# Interface edits in a minibinder against an ArsR family regulator

The starting design is an 88-residue helical minibinder, modelled against a DNA-binding transcriptional regulator of the ArsR family from Helcobacillus. All structures and outcomes described here are computed predictions, and none comes from an experiment.

Target sequence: MSEMDHLIRTAELFKVLGNAARVGVLLTLRDGEMPVGRIAEASNLAQPVVSQHLKALRSVGLVTCCRHGKEVRYSIADQHVLHVVEDALAHTAENLAGAQH

Starting design: SSSEEKRRAIEEAARELSKDLDVLLAAFLRALVEKLARAMEEAERGEEGGEERLRKYRFYVLGFLLGVAKEEPKAKEKAAELARVVLA

Here is the predicted structure of the unmutated complex.
Amino acid sequence: MSEMDHLIRTAELFKVLGNAARVGVLLTLRDGEMPVGRIAEASNLAQPVVSQHLKALRSVGLVTCCRHGKEVRYSIADQHVLHVVEDALAHTAENLAGAQH
Amino acid sequence: SSSEEKRRAIEEAARELSKDLDVLLAAFLRALVEKLARAMEEAERGEEGGEERLRKYRFYVLGFLLGVAKEEPKAKEKAAELARVVLA
């Protein structure tokens, strides 16, 4: 894969992450793999909506899935990007705490 | 040092770009720039793995900026400026 192709894929990755609901879906997986139904419950989203977000996250390599018997479970596939997401959110939380509304 | 000057230039250009980004994209930019700056310090000190982390976060920043330039026309000039500073 050329360096330009890799840059284009990285650009697509951050475009996919530019959706707050999709980031929420990604974050439900930080503590372990789970099937789509549990993700839907944890994110308070309809299951078809979660499936669409998971497809987008999988297309850019942020999540993966595997079959466990009759069930498909999703998990984090890129820990480095997850840490970027977590750091971005932690900074936002620090700003709110510092503001002391 | 010239490395410290570069880190400051990166941070300044990133602050200017952030003014044109929505909250979520600005948060990602800030996190990436912080990791890049830390990696630059680690590589300068010769820490194990520092050069690899520097290469990784330069790549993430440049990919992020390519995406911004394509999708956010009003931020294109500022994204290009930050990219020039990162590549210098």

The binder meets the target with its second and third helices. On helix 2, Leu24 rests against the target's Gly18, Asn19 and Ala20, and Phe28 against its Leu17, Val85 and Ala88. Further along, Ala31 touches target Ala88, Leu32 meets target Phe14 and Val84, and Lys35 forms a salt bridge with target Asp87.

Helix 3 follows the target's N-terminal helix. Binder Phe59 covers His6 and Leu7, binder Phe64 meets Phe14, and binder Leu66 lies on Leu7, Ile8 and Ala11. Binder Glu71 pairs with target Lys15. Each mutant is built on the running best and compared with it.

## Ala31Thr/Gly67Tyr

Ala31Thr/Gly67Tyr is predicted to stabilize the complex. On helix 2, Thr31 extends alanine's contact with target Ala88 to Val84 and Asp87, and hydrogen-bonds to the Ala88 backbone. On helix 3, Gly67 only grazes target Ala11, whereas tyrosine covers Ala11, Phe14 and Lys15. Binder Glu34 gains a hydrogen bond to target His91, while binder Glu71 loses its salt bridge.

Both edits plausibly fill unused space, though their contributions cannot be separated. This mutant becomes the running best.

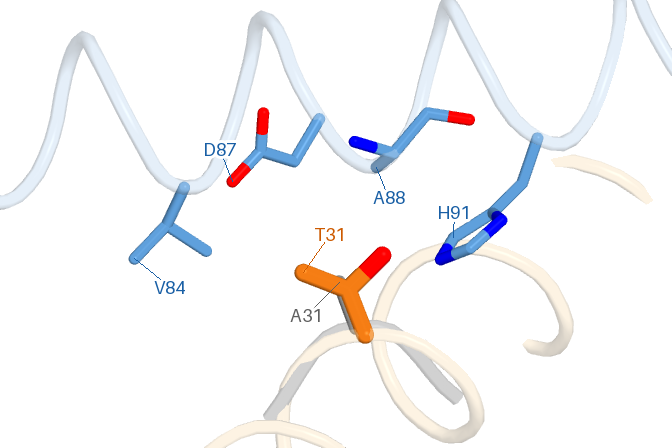
Ala31Thr beside target Val84, Asp87, Ala88 and His91, with the old side chain in gray, the new one in orange and target residues in blue. The close-ups each come from a single predicted structure, whose polar contacts are dashed; the discussion ignores those that don't recur across predictions.

## Leu32Asn/Glu34Ile/Tyr57Phe/Tyr67Arg

A large destabilization is predicted for Leu32Asn/Glu34Ile/Tyr57Phe/Tyr67Arg, and the mutant has no reliable placement on the target. In the running best, binder Leu32 and Tyr67 both lie against target Phe14, Glu34 bonds to target His91, and Tyr57 skims target Val84. Polar replacements around Phe14 may be costly, particularly an arginine near the like-charged target Lys15, but no edit can be singled out.

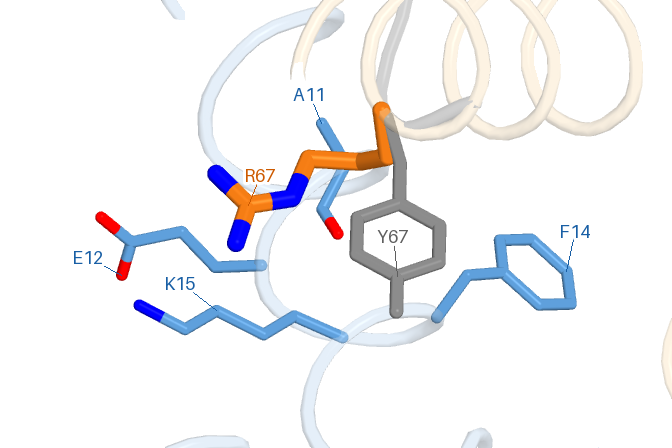
Tyr67Arg laid onto the earlier design's pose, near target Ala11, Glu12, Phe14 and Lys15.

## Arg30Tyr

Arg30Tyr leaves the predicted stability essentially unchanged. Arginine at this helix 2 position lies against target His91 and hydrogen-bonds to target Asn95, while tyrosine keeps only a faint contact with His91. These interactions therefore seem to contribute little. The running best keeps Arg30.

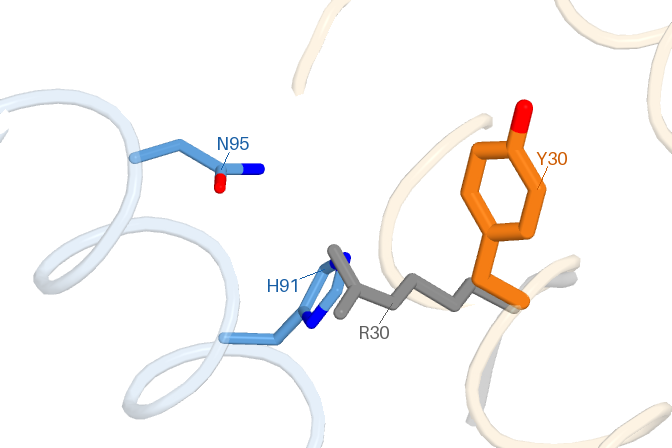
Arg30Tyr next to target His91 and Asn95.

## Phe28Asp

Phe28Asp is predicted to destabilize the complex severely, leaving no dependable binding arrangement. The binder's phenylalanine occupies a nonpolar patch formed by target Leu17, Val85 and Ala88. Aspartate would remove that hydrophobic packing and bury a charge without a partner, which probably explains the loss.

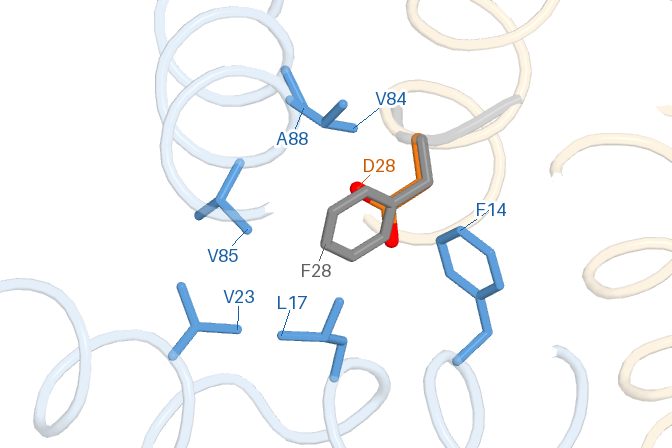
Phe28Asp laid onto the earlier design's pose, among target Phe14, Leu17, Val23, Val84, Val85 and Ala88.

## Leu24Val

Although chemically conservative, Leu24Val is predicted to destabilize the complex greatly. Leucine reaches the target's Gly18 and Asn19, whereas valine leaves them and just brushes target Thr92. Binder Phe28 also loses target Leu17, while binder Val23 gains target Asn95 and binder Ala27 gains target His91 and Thr92.

The pattern suggests that this end of helix 2 shifts toward the target's C-terminal helix. Leucine's extra length may be what holds it in place.

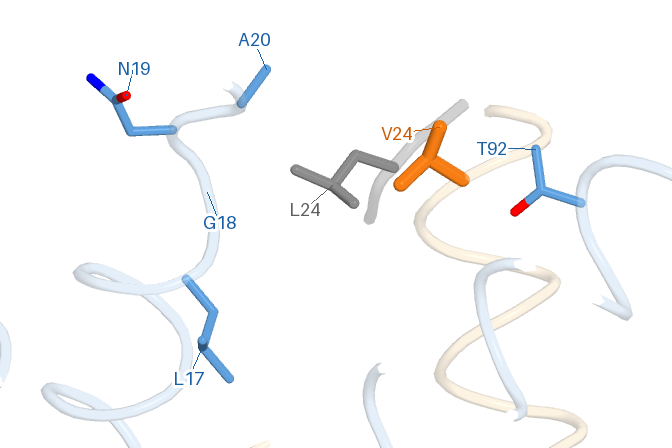
Leu24Val with target Leu17, Gly18, Asn19, Ala20 and Thr92.

## Ala27Glu/Thr31Lys/Tyr67Leu/Glu77Asp

With Ala27Glu/Thr31Lys/Tyr67Leu/Glu77Asp, the complex is predicted to be far less stable, and its geometry is uncertain. Binder Ala27 and Thr31 both sit against target Ala88, where long, charged side chains may not fit. The mutant also gives up Thr31's hydroxyl group and Tyr67's ring, while Glu77, on helix 4, has no lasting target contact to lose. Crowding around Ala88 is a reasonable but unisolated cause.

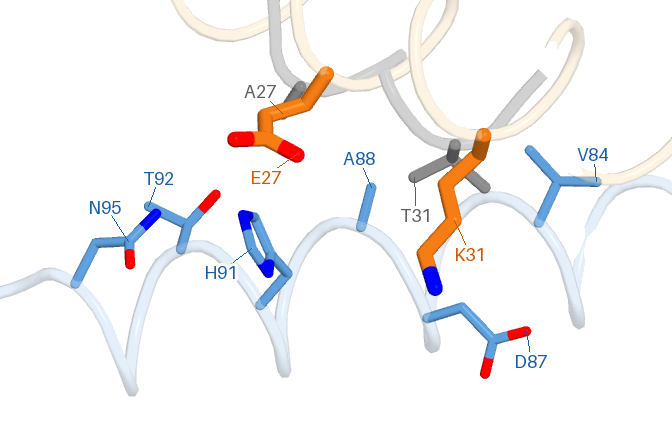
Thr31Lys and Ala27Glu facing target Val84, Asp87, Ala88, His91, Thr92 and Asn95.

## Gly63Gln/Phe64Ala

Gly63Gln/Phe64Ala is predicted to destabilize the complex sharply, with no trustworthy pose emerging. Gly63, on helix 3, lies just within reach of target Leu7, Thr10, Ala11 and Phe14, and binder Phe64 presses against Phe14. Glutamine may obstruct this close approach of the helices, and alanine removes an aromatic contact. Either could account for the result.

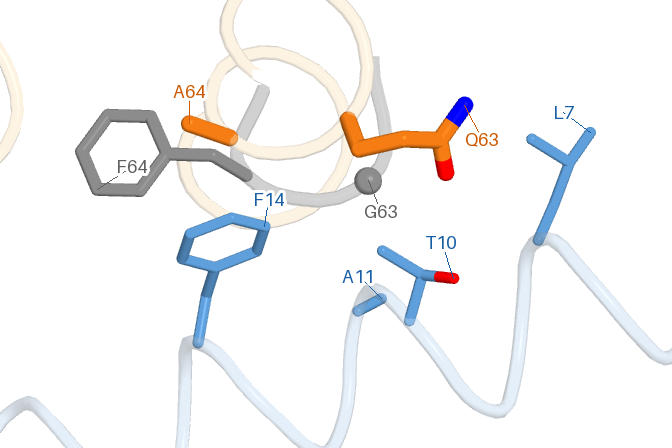
Gly63Gln and Phe64Ala opposite target Leu7, Thr10, Ala11 and Phe14.

## Lys56Arg

On its own, Lys56Arg is predicted to stabilize the complex. Lysine on helix 3 scarcely reaches target His80, but arginine rests against it and forms a hydrogen bond. Nearby, binder Tyr60 gains contacts with target Phe14 and Val84.

Because the charge is unchanged, the benefit probably comes from arginine's broad, flat guanidinium group and the closer packing next to it. The edit is carried forward.

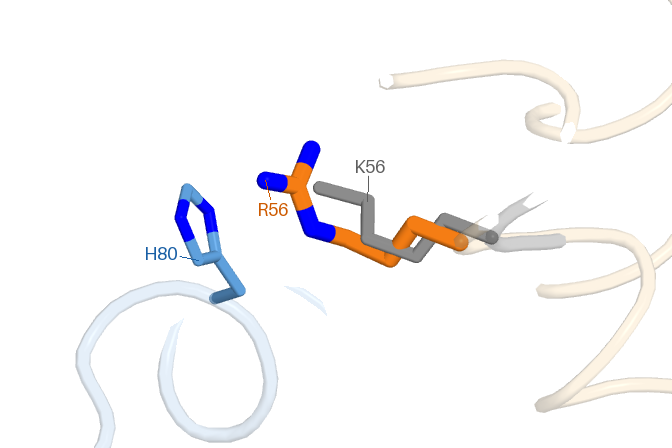
Lys56Arg beside target His80.

## Ser2Pro/Phe59Leu/Tyr67Phe/Glu71Asp

The prediction for Ser2Pro/Phe59Leu/Tyr67Phe/Glu71Asp is a more stable complex. Asp71 forms a salt bridge with target Lys15, which Glu71 no longer holds in the running best. Phe67 keeps tyrosine's contacts with target Ala11, Phe14 and Lys15, so the hydroxyl appears dispensable. Leu59 retains target His6 and Leu7 but releases Glu3, and position 2, on helix 1, stays clear of the target.

The restored charge pair is an attractive explanation, though it is not tested alone. All four edits enter the running best.

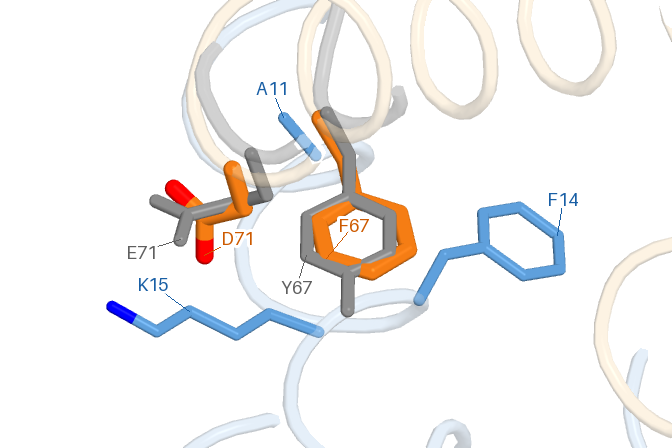
Tyr67Phe and Glu71Asp with target Ala11, Phe14 and Lys15.

## Phe28Thr

Phe28Thr is predicted to destabilize the complex heavily. Threonine touches target Phe14 in place of Leu17, Val85 and Ala88. Binder Leu24 comes away from target Gly18 and Asn19, and binder Val23 moves against target Thr92. Even without a charge, a short, polar side chain seems unable to fill this site and keep helix 2 seated.

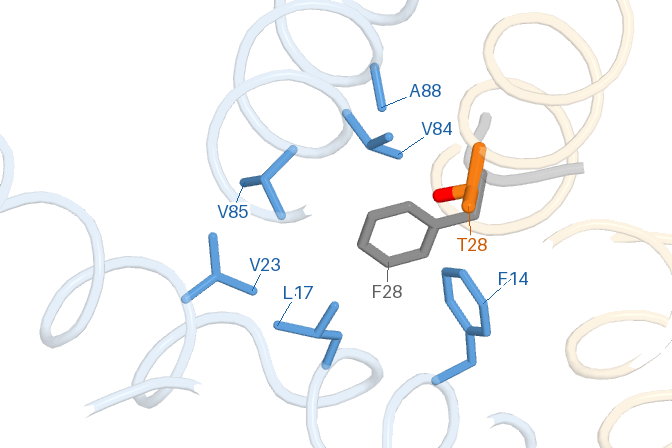
Phe28Thr among target Phe14, Leu17, Val23, Val84, Val85 and Ala88.

## Phe28Leu/Phe67Met

Phe28Leu/Phe67Met is predicted neither to stabilize nor to destabilize the complex appreciably. Leu28 keeps target Val85 but loses Leu17 and Ala88, while Met67 preserves the contacts with target Ala11, Phe14 and Lys15. Hydrophobic bulk thus appears to matter more than aromaticity at these positions. Both phenylalanines stay in the running best.

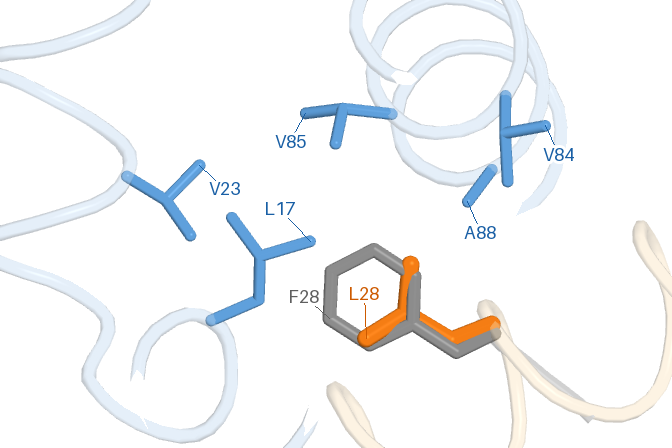
Phe28Leu near target Leu17, Val23, Val84, Val85 and Ala88.

## Val23His/Phe28Trp/Thr31Ile/Phe64Met

Val23His/Phe28Trp/Thr31Ile/Phe64Met is predicted to destabilize the complex by a wide margin. Trp28 keeps phenylalanine's contacts, reaches the target's Val23 and hydrogen-bonds to the backbone of target Leu17. However, Ile31 loses target Val84 and the hydrogen bond to Ala88, and binder Ala27 parts from Ala88. Binder Asp71 also stops packing against target Lys15. Met64 still meets target Phe14, and His23 gives up valine's slight contact with target Thr92.

The larger residues at 28 and 31 may push helix 2 outward, but the responsible edit is unresolved.

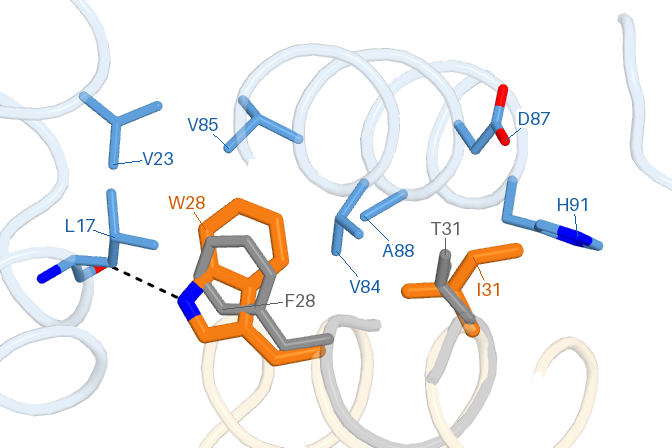
Phe28Trp and Thr31Ile against target Leu17, Val23, Val84, Val85, Asp87, Ala88 and His91.

## Phe28Leu/Glu34His/Tyr57Gln/Lys70Gln

No clear change in stability is predicted for Phe28Leu/Glu34His/Tyr57Gln/Lys70Gln. Leu28 again holds only target Val85, and binder Leu24 picks up the target's Val23. The edits at 34, 57 and 70 remove marginal contacts with target His91, Val84 and Glu12, respectively, suggesting that these positions are permissive.

Binder Arg56 loses its hydrogen bond to target His80, so that bond alone may not explain arginine's earlier advantage. The running best is unchanged.

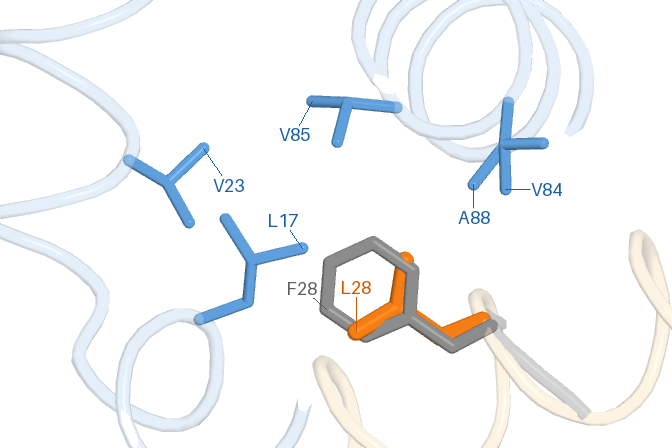
Phe28Leu in this mutant, with target Leu17, Val23, Val84, Val85 and Ala88.

## Leu59Phe/Phe67Leu

Leu59Phe/Phe67Leu is predicted to destabilize the complex. Phe59 regains target Glu3 alongside His6 and Leu7, and Leu67 touches the same target residues as phenylalanine. Elsewhere, binder Leu24 loses target Asn19, and Asp71 no longer packs against target Lys15. The contacts at the edited positions do not explain the decline, which could come from either edit.

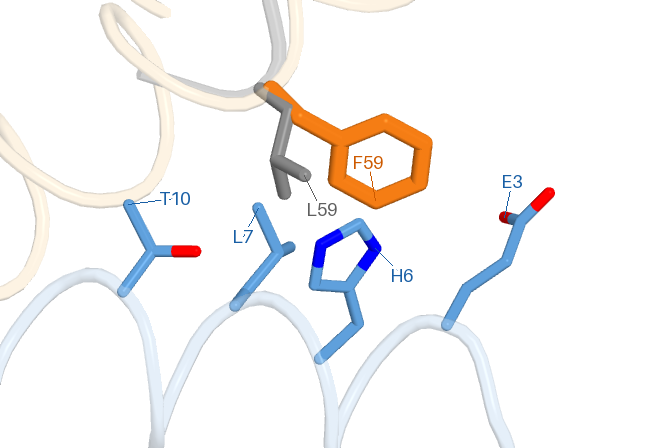
Leu59Phe beside target Glu3, His6, Leu7 and Thr10.

## Arg56Lys/Gly63Ala

Stability is predicted to fall with Arg56Lys/Gly63Ala. Lys56 loses the hydrogen bond to target His80 and is left with a glancing contact. Ala63 sits against target Thr10, Ala11 and Phe14, more firmly than glycine does. Binder Tyr60 trades target Val81 for Thr10, and binder Thr31 loses target Val84.

Undoing the favorable arginine edit could be enough to explain this outcome, so the effect of alanine's methyl group remains uncertain.

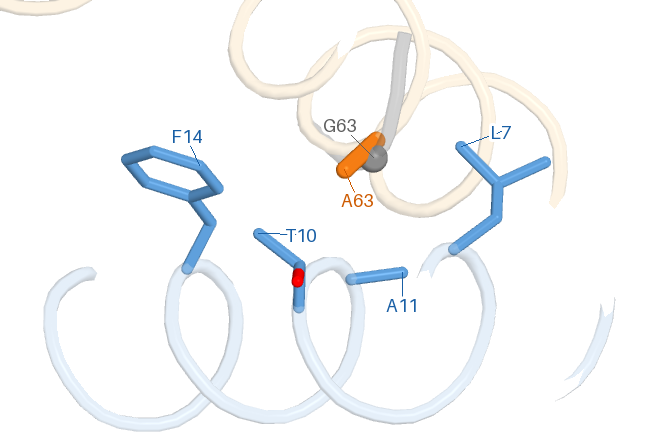
Gly63Ala facing target Leu7, Thr10, Ala11 and Phe14.

## Arg30His/Arg56Ser/Leu59Thr/Gly63Tyr

Arg30His/Arg56Ser/Leu59Thr/Gly63Tyr is predicted to destabilize the complex drastically, and no credible bound pose results. Tyrosine adds a large ring where Gly63 closely approaches target Leu7, Thr10 and Ala11. Serine probably cannot reach target His80, and threonine offers less nonpolar surface to target His6 and Leu7. The edit at 30, beside target His91, seems the least likely cause given the earlier tolerance of tyrosine there.

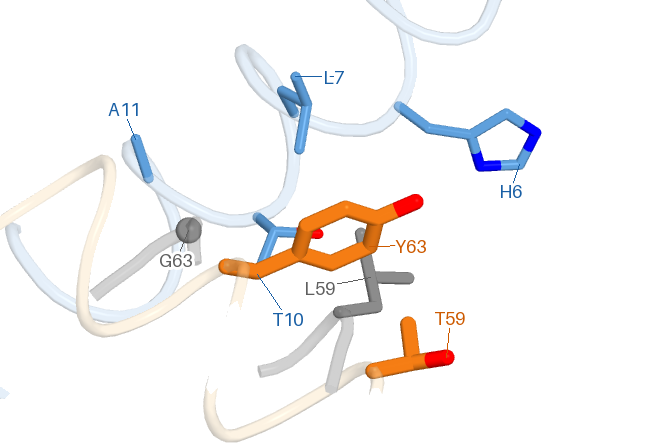
Gly63Tyr and Leu59Thr opposite target His6, Leu7, Thr10 and Ala11.

## The resulting design

The best design overall is the mutant produced by Ser2Pro/Phe59Leu/Tyr67Phe/Glu71Asp. Relative to the start, it carries Ser2Pro/Ala31Thr/Lys56Arg/Phe59Leu/Gly67Phe/Glu71Asp. Together these edits are predicted to stabilize the complex greatly. Its interface is modelled with confidence and also includes a salt bridge from binder Arg58 to target Glu3.

Final design: SPSEEKRRAIEEAARELSKDLDVLLAAFLRTLVEKLARAMEEAERGEEGGEERLRRYRLYVLGFLLFVAKDEPKAKEKAAELARVVLA

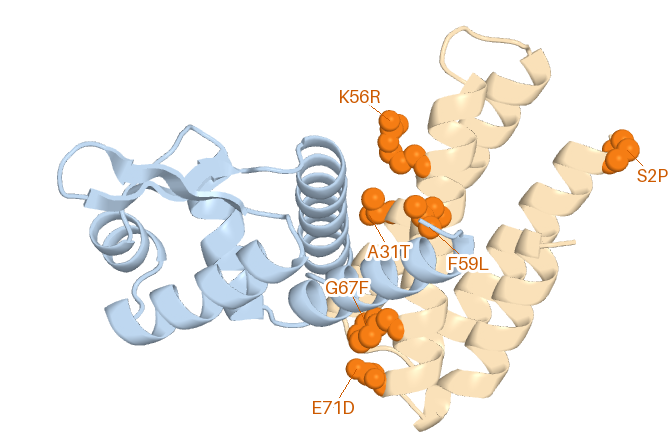
The whole final complex, with the target in pale blue, the binder in pale orange and side chains that differ from the start as orange spheres.

## What the target wants from a binder

On helix 2, the predictions favor leucine at 24, against target Gly18 to Ala20, and a sizeable hydrophobic residue at 28, either phenylalanine or leucine, against target Val85. Valine at 24 and aspartate or threonine at 28 are each strongly disfavored. Combined edits suggest keeping compact Ala27 and Thr31 beside target Ala88 and avoiding long, charged residues there.

On helix 3, the predictions favor arginine over lysine at 56, facing target His80. The best model surrounds target Phe14 with binder Leu32, Tyr60, Phe64 and Phe67, with methionine apparently acceptable at 67, and covers target Leu7 with Leu59 and Leu66. Glycine is the safest choice at 63, although its replacements all come with other edits.

Around this largely hydrophobic center, the favored design pairs binder Lys35, Arg58 and Asp71 with target Asp87, Glu3 and Lys15, respectively. Binder positions 30, 34, 57 and 70 appear to leave the most freedom.